Designing a minibinder against a DUF2695 domain-containing protein

The surface that the binder covered was mostly helical, with exposed aromatic side chains, a short loop on one side and a run of charged residues on the other. It belonged to a DUF2695 domain-containing protein from Planctomycetota, of which the sequence used may be a single domain.

Target sequence: MSDPKADARAKLGLSADQFKSLRAFLDGSSFKIKPVCDHSHTRTEEWAGRMGLDMEALVDVLKSMGGACDCKVLAQVTPDKFGW

Starting minibinder, 94 residues long: SNYKNVKVPGGLELEPILLPKEYEPEIEKLAEEKMVIDGITVYIMEDASGKNYNVALFGKKDEIAFQVPKTVSKKKVVKEFAPYIVRSVKDLLN

Predicted complex (target, then binder):
Amino acid sequence: MSDPKADARAKLGLSADQFKSLRAFLDGSSFKIKPVCDHSHTRTEEWAGRMGLDMEALVDVLKSMGGACDCKVLAQVTPDKFGW
Amino acid sequence: SNYKNVKVPGGLELEPILLPKEYEPEIEKLAEEKMVIDGITVYIMEDASGKNYNVALFGKKDEIAFQVPKTVSKKKVVKEFAPYIVRSVKDLLN
């Protein structure tokens, strides 16, 4: 029997620390900033570039998990899906 | 990211937060303190919880922040922690 959370982690391809960093990057609430949703992955791609990651591969994975844009990545691709 | 946690005097260990480049104008509006240290622009403001200071650093190449609990006075954050943090990370920011 497979472990769906381990399967999700393997598919995501980020460490727990990298995932936490992505979420903090997308979430402006700590700074009292509400980022405007432009229905794209612009901020996720900016983050991936700064981390030296394959942004197309990351965006594709996030879309498959319900992350249709930056705001949906934050809302739908949540730590509980990965056991984090 | 190439940024490591910064251990400030007194034993606190601060975790880096990458910032979107687009946040600077709004952070400047919200900032309680602004300074330039070694070419790095630093903003200090209360976080949304009211329990921490956000210390946001804007360099030539990169933008990051650290959170410092309000158990540390704002004066100490301005005079001691911000310069220490800049020294720790400036080579990656500029």

Every structure and outcome here was computed, and none was measured at the bench.

In the starting model, a binder loop laid Leu18 and Pro20 against target Phe25, and Leu19 against target Phe31. From the binder's first helix, Tyr23 reached target Gly28, Ile33 and Pro35. Binder Glu22 formed a salt bridge with target Arg43, while binder Asp62 and Glu63 paired with target Arg50. This design began as the current lead, the best so far, on which each round's changes were made.

Round 1. Tyr23His left predicted affinity about where it was. The tyrosine had hydrogen-bonded to the backbone of target Gly28 and rested against Gly28, Ile33 and Pro35, whereas the smaller histidine kept only Ile33. Binder Glu22 also settled against target Arg43. The tyrosine's hydrogen bond seemed dispensable, but with nothing gained, the starting design remained the current lead.

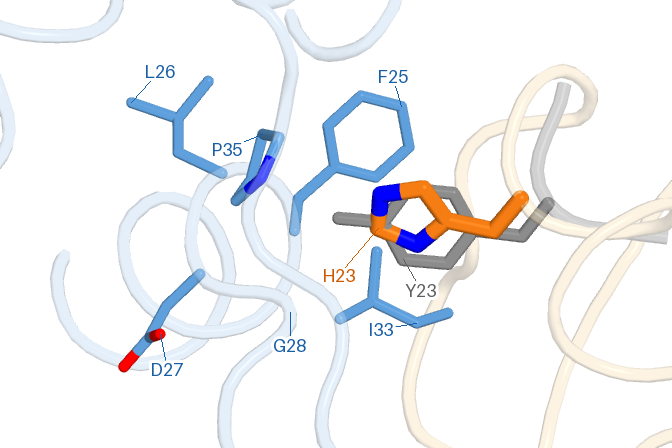
Tyr23His, with the old side chain in gray, the new one in orange, and target residues including Gly28, Ile33 and Pro35 in blue. The close-ups each come from a single predicted structure, whose polar contacts are dashed; a bond that most other predictions lack is treated as absent in the text.

Round 2. With Leu19Ser/Tyr23Asn/Leu30Tyr, predicted affinity fell sharply. The original side chains had covered target Phe31, Ile33 and Lys32, respectively, and the variant could not be placed reliably on the target. Trading a leucine and an aromatic ring for small polar groups plausibly removed too much nonpolar surface, though no single change could be blamed.

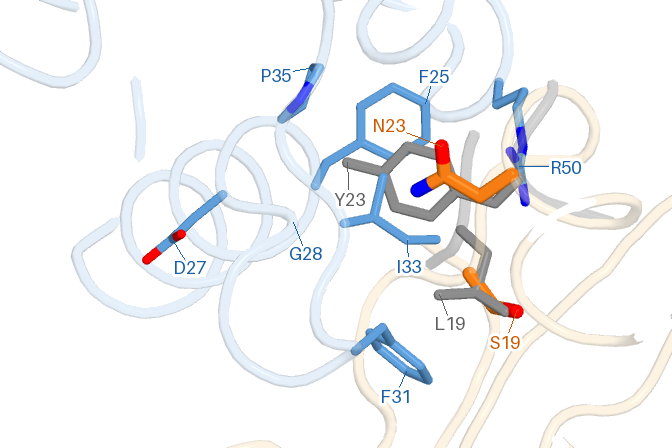
Tyr23Asn and Leu19Ser, with the variant laid onto the earlier design's pose, near target Phe25, Phe31, Ile33 and Arg50.

Round 3. Leu18Tyr/Leu19Ile/Pro20Trp underperformed the current lead in silico by a wide margin. The loop kept its old partners, while binder Tyr18 added target Arg50 and Met51, and binder Trp20 added target Arg43. Binder Tyr23 slipped off target Pro35. These contacts hardly explained so large a drop; perhaps the loop accommodated the bulkier or differently branched side chains poorly.

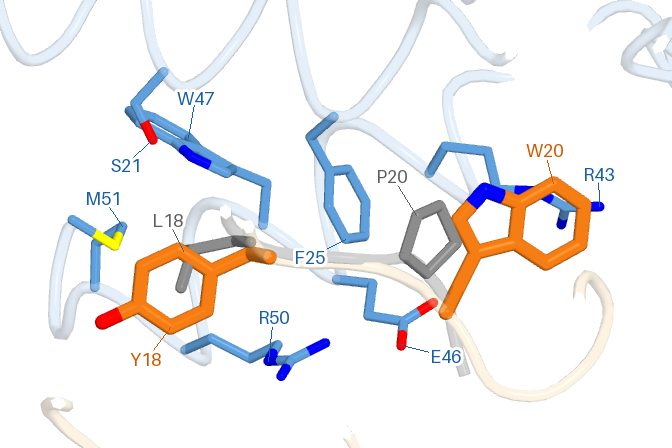
Leu18Tyr and Pro20Trp beside target Phe25, Arg43, Arg50 and Met51.

Round 4. Glu15Tyr/Tyr23Glu/Glu63Asp decreased predicted affinity. Loop position 15, previously without a steady partner, now lay against target Asp17, Lys20 and Ser21. Binder Glu23 kept only target Ile33, which binder Glu26 stopped touching, and binder Asp63 preserved the bonds to target Arg50. A charge beside nonpolar Ile33 may have been unfavorable, but this round could not separate the changes.

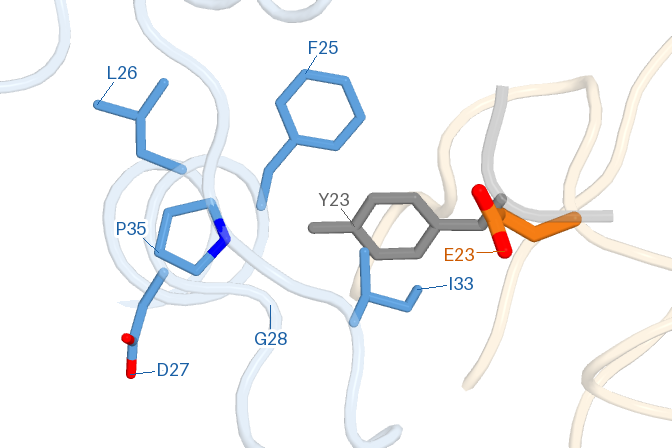
Tyr23Glu among target residues including Gly28, Ile33 and Pro35.

Round 5. Leu18Asn, on its own, brought a large fall in predicted affinity. The asparagine still touched target Phe25, as the leucine had, but binder Glu63 lost its backbone hydrogen bond with target Arg50. New contacts elsewhere with target Phe31 and Lys32 did not compensate. Because leucine and asparagine are similar in size, the likely cost was setting a polar amide against an aromatic ring.

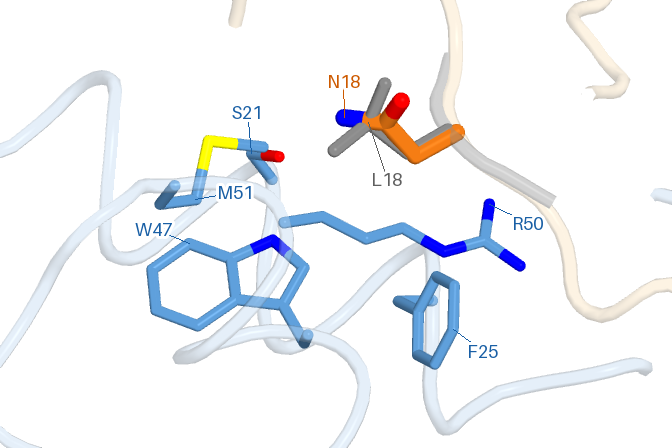
Leu18Asn next to target Phe25, Trp47, Arg50 and Met51.

Round 6. For Glu15Trp/Leu19Ala/Tyr23Trp, predicted affinity decreased steeply. No dependable binding arrangement emerged, so there were no new contacts to read. As in round 2, binder Leu19 had been shortened, which suggested that its cover of target Phe31 mattered. The accompanying tryptophans left that inference uncertain.

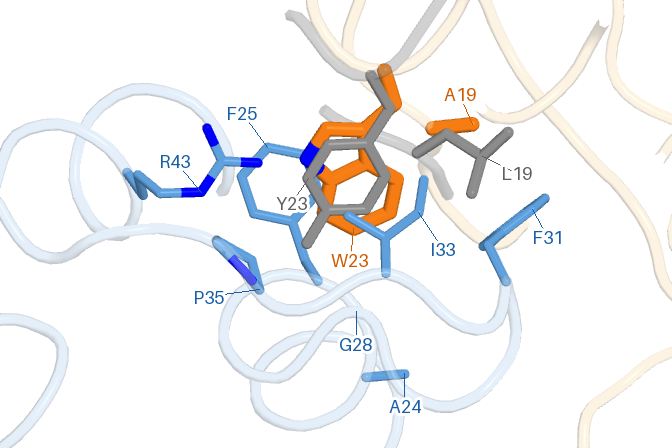
Tyr23Trp and Leu19Ala with target Phe25, Phe31, Ile33 and Pro35.

Round 7. Glu46Leu, in the binder's fourth strand, performed about like the current lead in silico. The glutamate had only grazed target Lys32, and the leucine did the same. So marginal a position apparently had little preference between a charged and a nonpolar side chain, and the change was set aside.

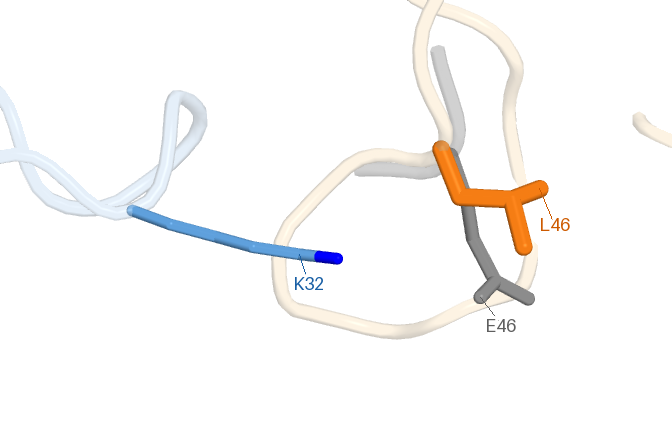
The binder's Glu46Leu near target Lys32.

Round 8. When Glu15Tyr was tried alone, predicted affinity fell. The tyrosine gave this loop position a contact with target Lys20, and binder Leu18 added target Trp47 and Arg50, while binder Tyr23 lost target Pro35. The contacts offered no clear cause. Still, this change was enough to produce a decline, so the outcome of round 4 need not have come from its companions.

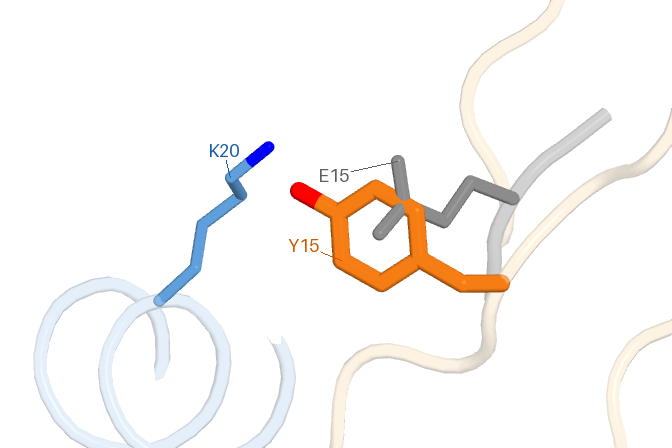
Glu15Tyr beside target Lys20.

Round 9. When Tyr23Trp was tried alone, predicted affinity rose. The tryptophan gave up the hydrogen bond to target Gly28, but stayed against Gly28, Ile33 and Pro35 and extended to target Phe25, Asp27 and Phe31. Its larger ring system probably filled the space between the target's helix and loop more completely. Among other gains, binder Leu18 reached target Arg50, and binder Asn54 added a hydrogen bond to target Ser30. The same change had been part of round 6, a reminder that a combination can conceal a useful member. This variant became the current lead.

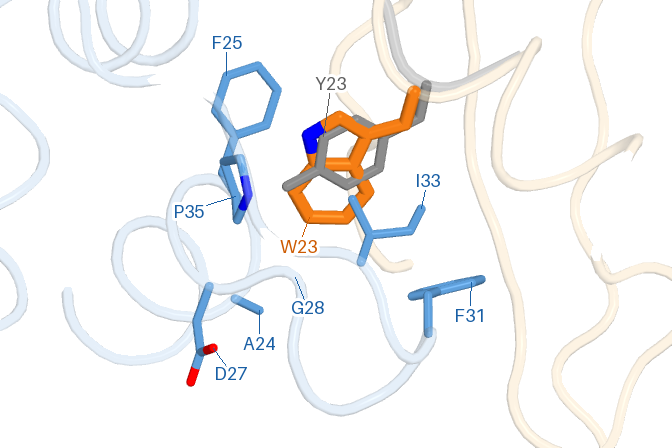
Tyr23Trp amid target Phe25, Asp27, Gly28, Phe31, Ile33 and Pro35.

Round 10. Glu15Pro/Glu22Ser/Asp62Gly made no appreciable difference to predicted affinity and was not kept. Binder position 22 lost its salt bridge to target Arg43, position 62 lost its bridge to target Arg50, and position 15 no longer brushed target Lys20. Those ion pairs seemed to contribute little, as often happens where water competes for charged groups.

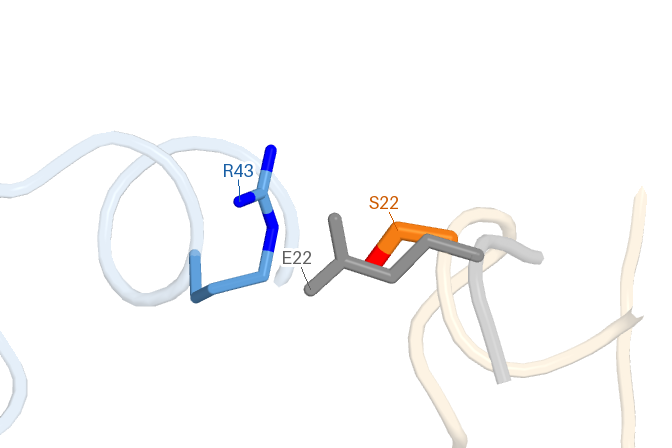
Glu22Ser next to target Arg43.

Round 11. After Lys74Leu, predicted affinity held steady. This position, in the binder's second helix, had no lasting contact with the target as either lysine or leucine. That was consistent with the lack of effect, and the current lead stayed as it was.

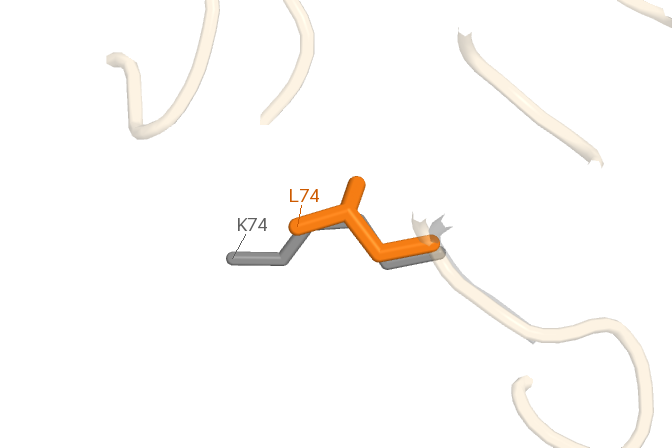
Lys74Leu, with no target residue close enough to be drawn.

Round 12. Glu26Ala roughly matched the current lead in silico and was not adopted. From the binder's first helix, alanine touched target Ile33 just as glutamate had. The carboxylate therefore appeared to offer little to this nonpolar neighbor.

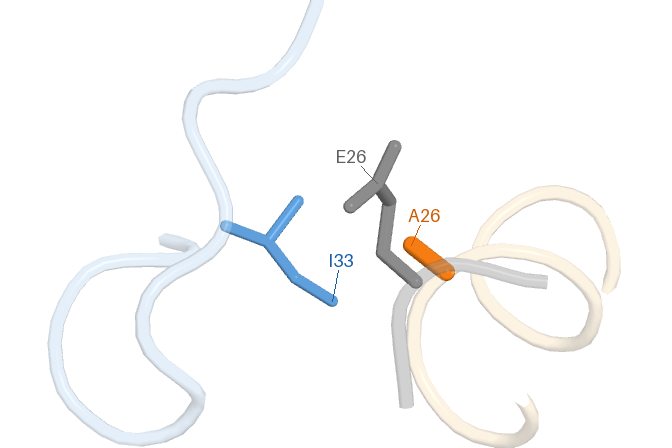
Glu26Ala alongside target Ile33.

Round 13. Ala48Glu/Asn54Tyr/Pro83Asp left predicted affinity essentially unchanged. Binder Glu48 kept the backbone-to-backbone hydrogen bond with target Ser30 and added contact with target Lys32. Binder Tyr54 still met target Ser30 and Phe31, though without the bond to the serine's backbone, and position 83 stayed out of the interface. Gains and losses elsewhere may have cancelled, and none of these changes went forward.

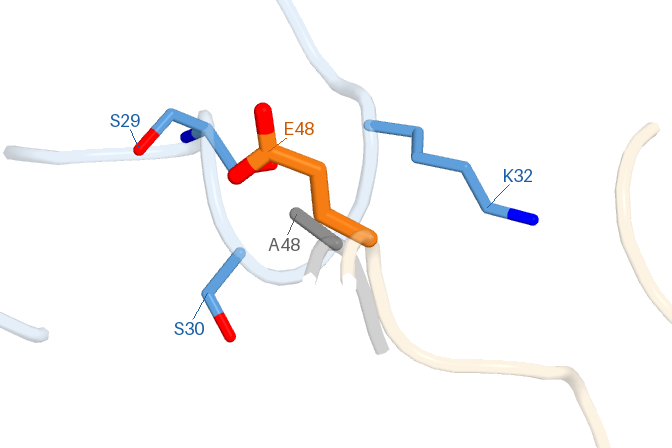
Ala48Glu near target Ser29, Ser30 and Lys32.

Round 14. Glu26Met/Leu30Lys/Gln67Lys outperformed the current lead in silico. Binder Met26 reached target Pro35 as well as Ile33, and binder Trp23 gained target Leu26, although binder Ile27 lost target Ile33. Where binder Leu30 had leaned on target Lys32, the lysine only skimmed that region. Binder Lys67 kept the glutamine's hydrogen bond to target Ser30. A flexible, nonpolar methionine over the target's loop was a plausible source of the gain, but no variant isolated it. All three changes were carried into the new current lead.

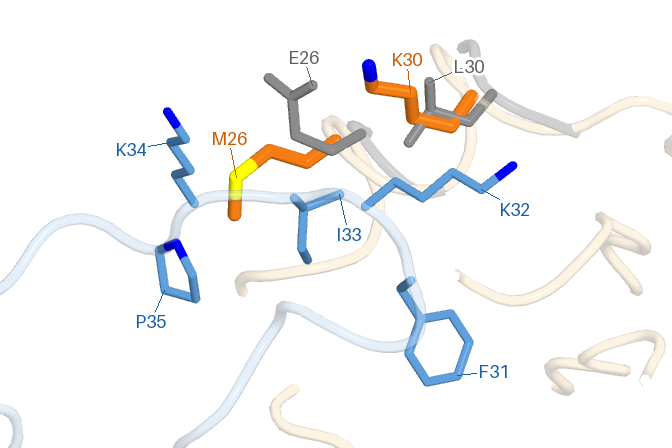
Glu26Met and Leu30Lys beside target Phe31, Lys32, Ile33 and Pro35.

Round 15. With Met45Tyr, in the binder's fourth strand, predicted affinity decreased greatly. Both side chains touched target Phe31, but with tyrosine, binder Trp23 lost target Leu26, binder Met26 lost target Pro35, and binder Asn54 lost a hydrogen bond to target Ser30. The rigid ring may have crowded a space that methionine could adapt to, nudging the surrounding interface out of place.

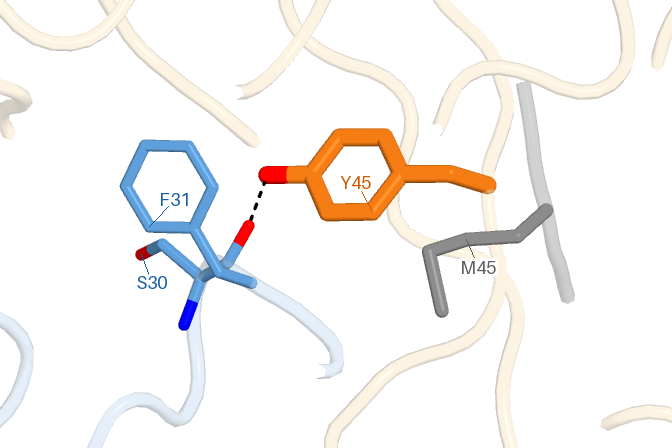
Met45Tyr with target Ser30 and Phe31.

Round 16. Asp47Glu produced no clear shift in predicted affinity. The aspartate, in a binder loop, had scarcely reached the target, whereas the longer glutamate rested on target Ser30 and hydrogen-bonded to it. The new bond perhaps only repaid the cost of shedding water and ordering a flexible side chain. The current lead was retained.

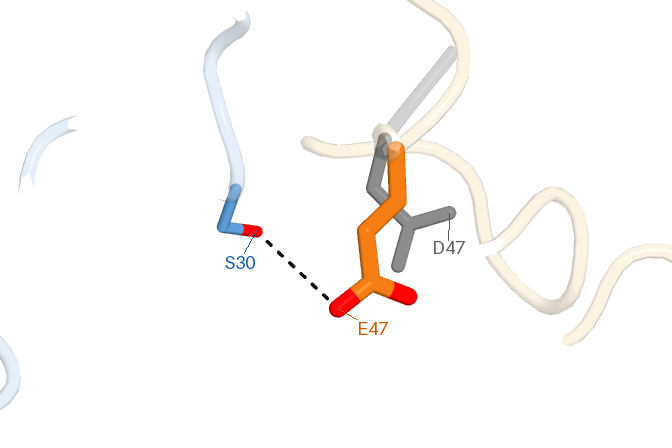
Asp47Glu next to target Ser30.

Round 17. Leu18Asn/Met26Phe/Asp62Lys underperformed heavily in silico. Binder Asn18 kept target Phe25 but lost Arg50 and Met51, binder Phe26 kept target Ile33 but lost Pro35, and binder Lys62 gave up the salt bridge to target Arg50. As in round 5, binder Glu63 lost its backbone hydrogen bond with that arginine. Leu18Asn was the likeliest cause, having been so costly alone, though the other changes could have contributed.

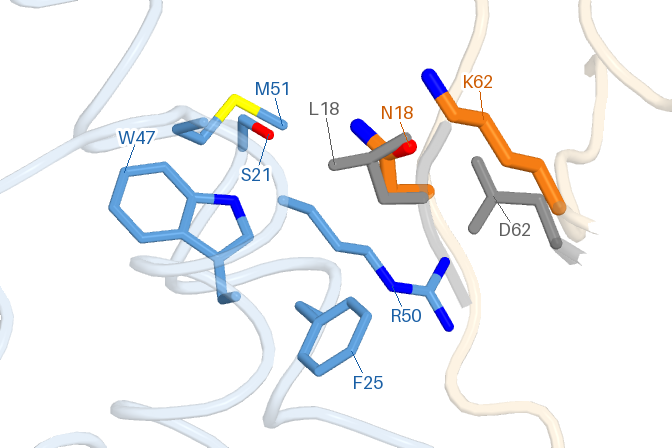
Leu18Asn and Asp62Lys near target Phe25, Trp47, Arg50 and Met51.

The best design overall was the one from round 14, which carried Tyr23Trp/Glu26Met/Leu30Lys/Gln67Lys. It far outperformed the starting design in silico, and its interface was predicted with confidence.

Final sequence: SNYKNVKVPGGLELEPILLPKEWEPMIEKKAEEKMVIDGITVYIMEDASGKNYNVALFGKKDEIAFKVPKTVSKKKVVKEFAPYIVRSVKDLLN

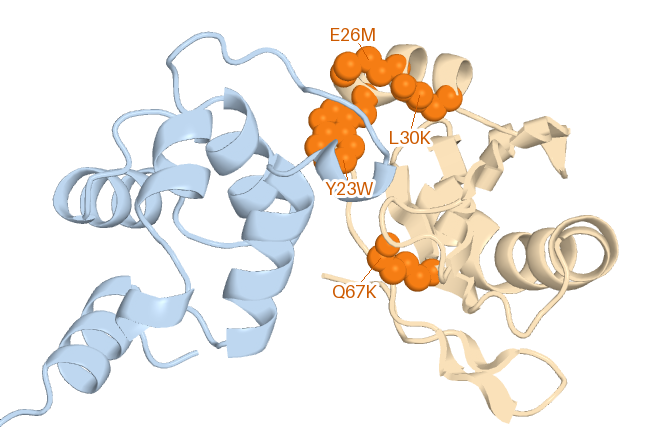
The whole final complex, with the target in pale blue, the binder in pale orange and the side chains that differ from the start as orange spheres.

What the predictions favored was well-fitted nonpolar cover for target Phe25, Phe31, Ile33 and Pro35. Tryptophan at binder position 23 spanned that patch and was the only change to raise predicted affinity by itself. Around it, the predictions favored leucine at binder position 18 against target Phe25, and flexible methionine at 45 against target Phe31. Binder Leu19, Pro20 and Met26 also appeared to suit this surface, although the evidence for them came only from combined changes.

The polar contacts were more forgiving. In the best design, binder Ala48, Asn54 and Lys67 hydrogen-bonded to target Ser30, yet each position accepted another side chain. Binder position 63 was acidic in every variant and held target Arg50 in the best design, while the salt bridges from binder Glu22 and Asp62 seemed expendable. The predictions disfavored a polar amide at binder position 18, tyrosine at 15 or 45, and combinations that shortened Leu19 or loaded its loop with large rings. Extra contacts at the rim did not by themselves raise predicted affinity; the gains came with closer coverage of the target's nonpolar center.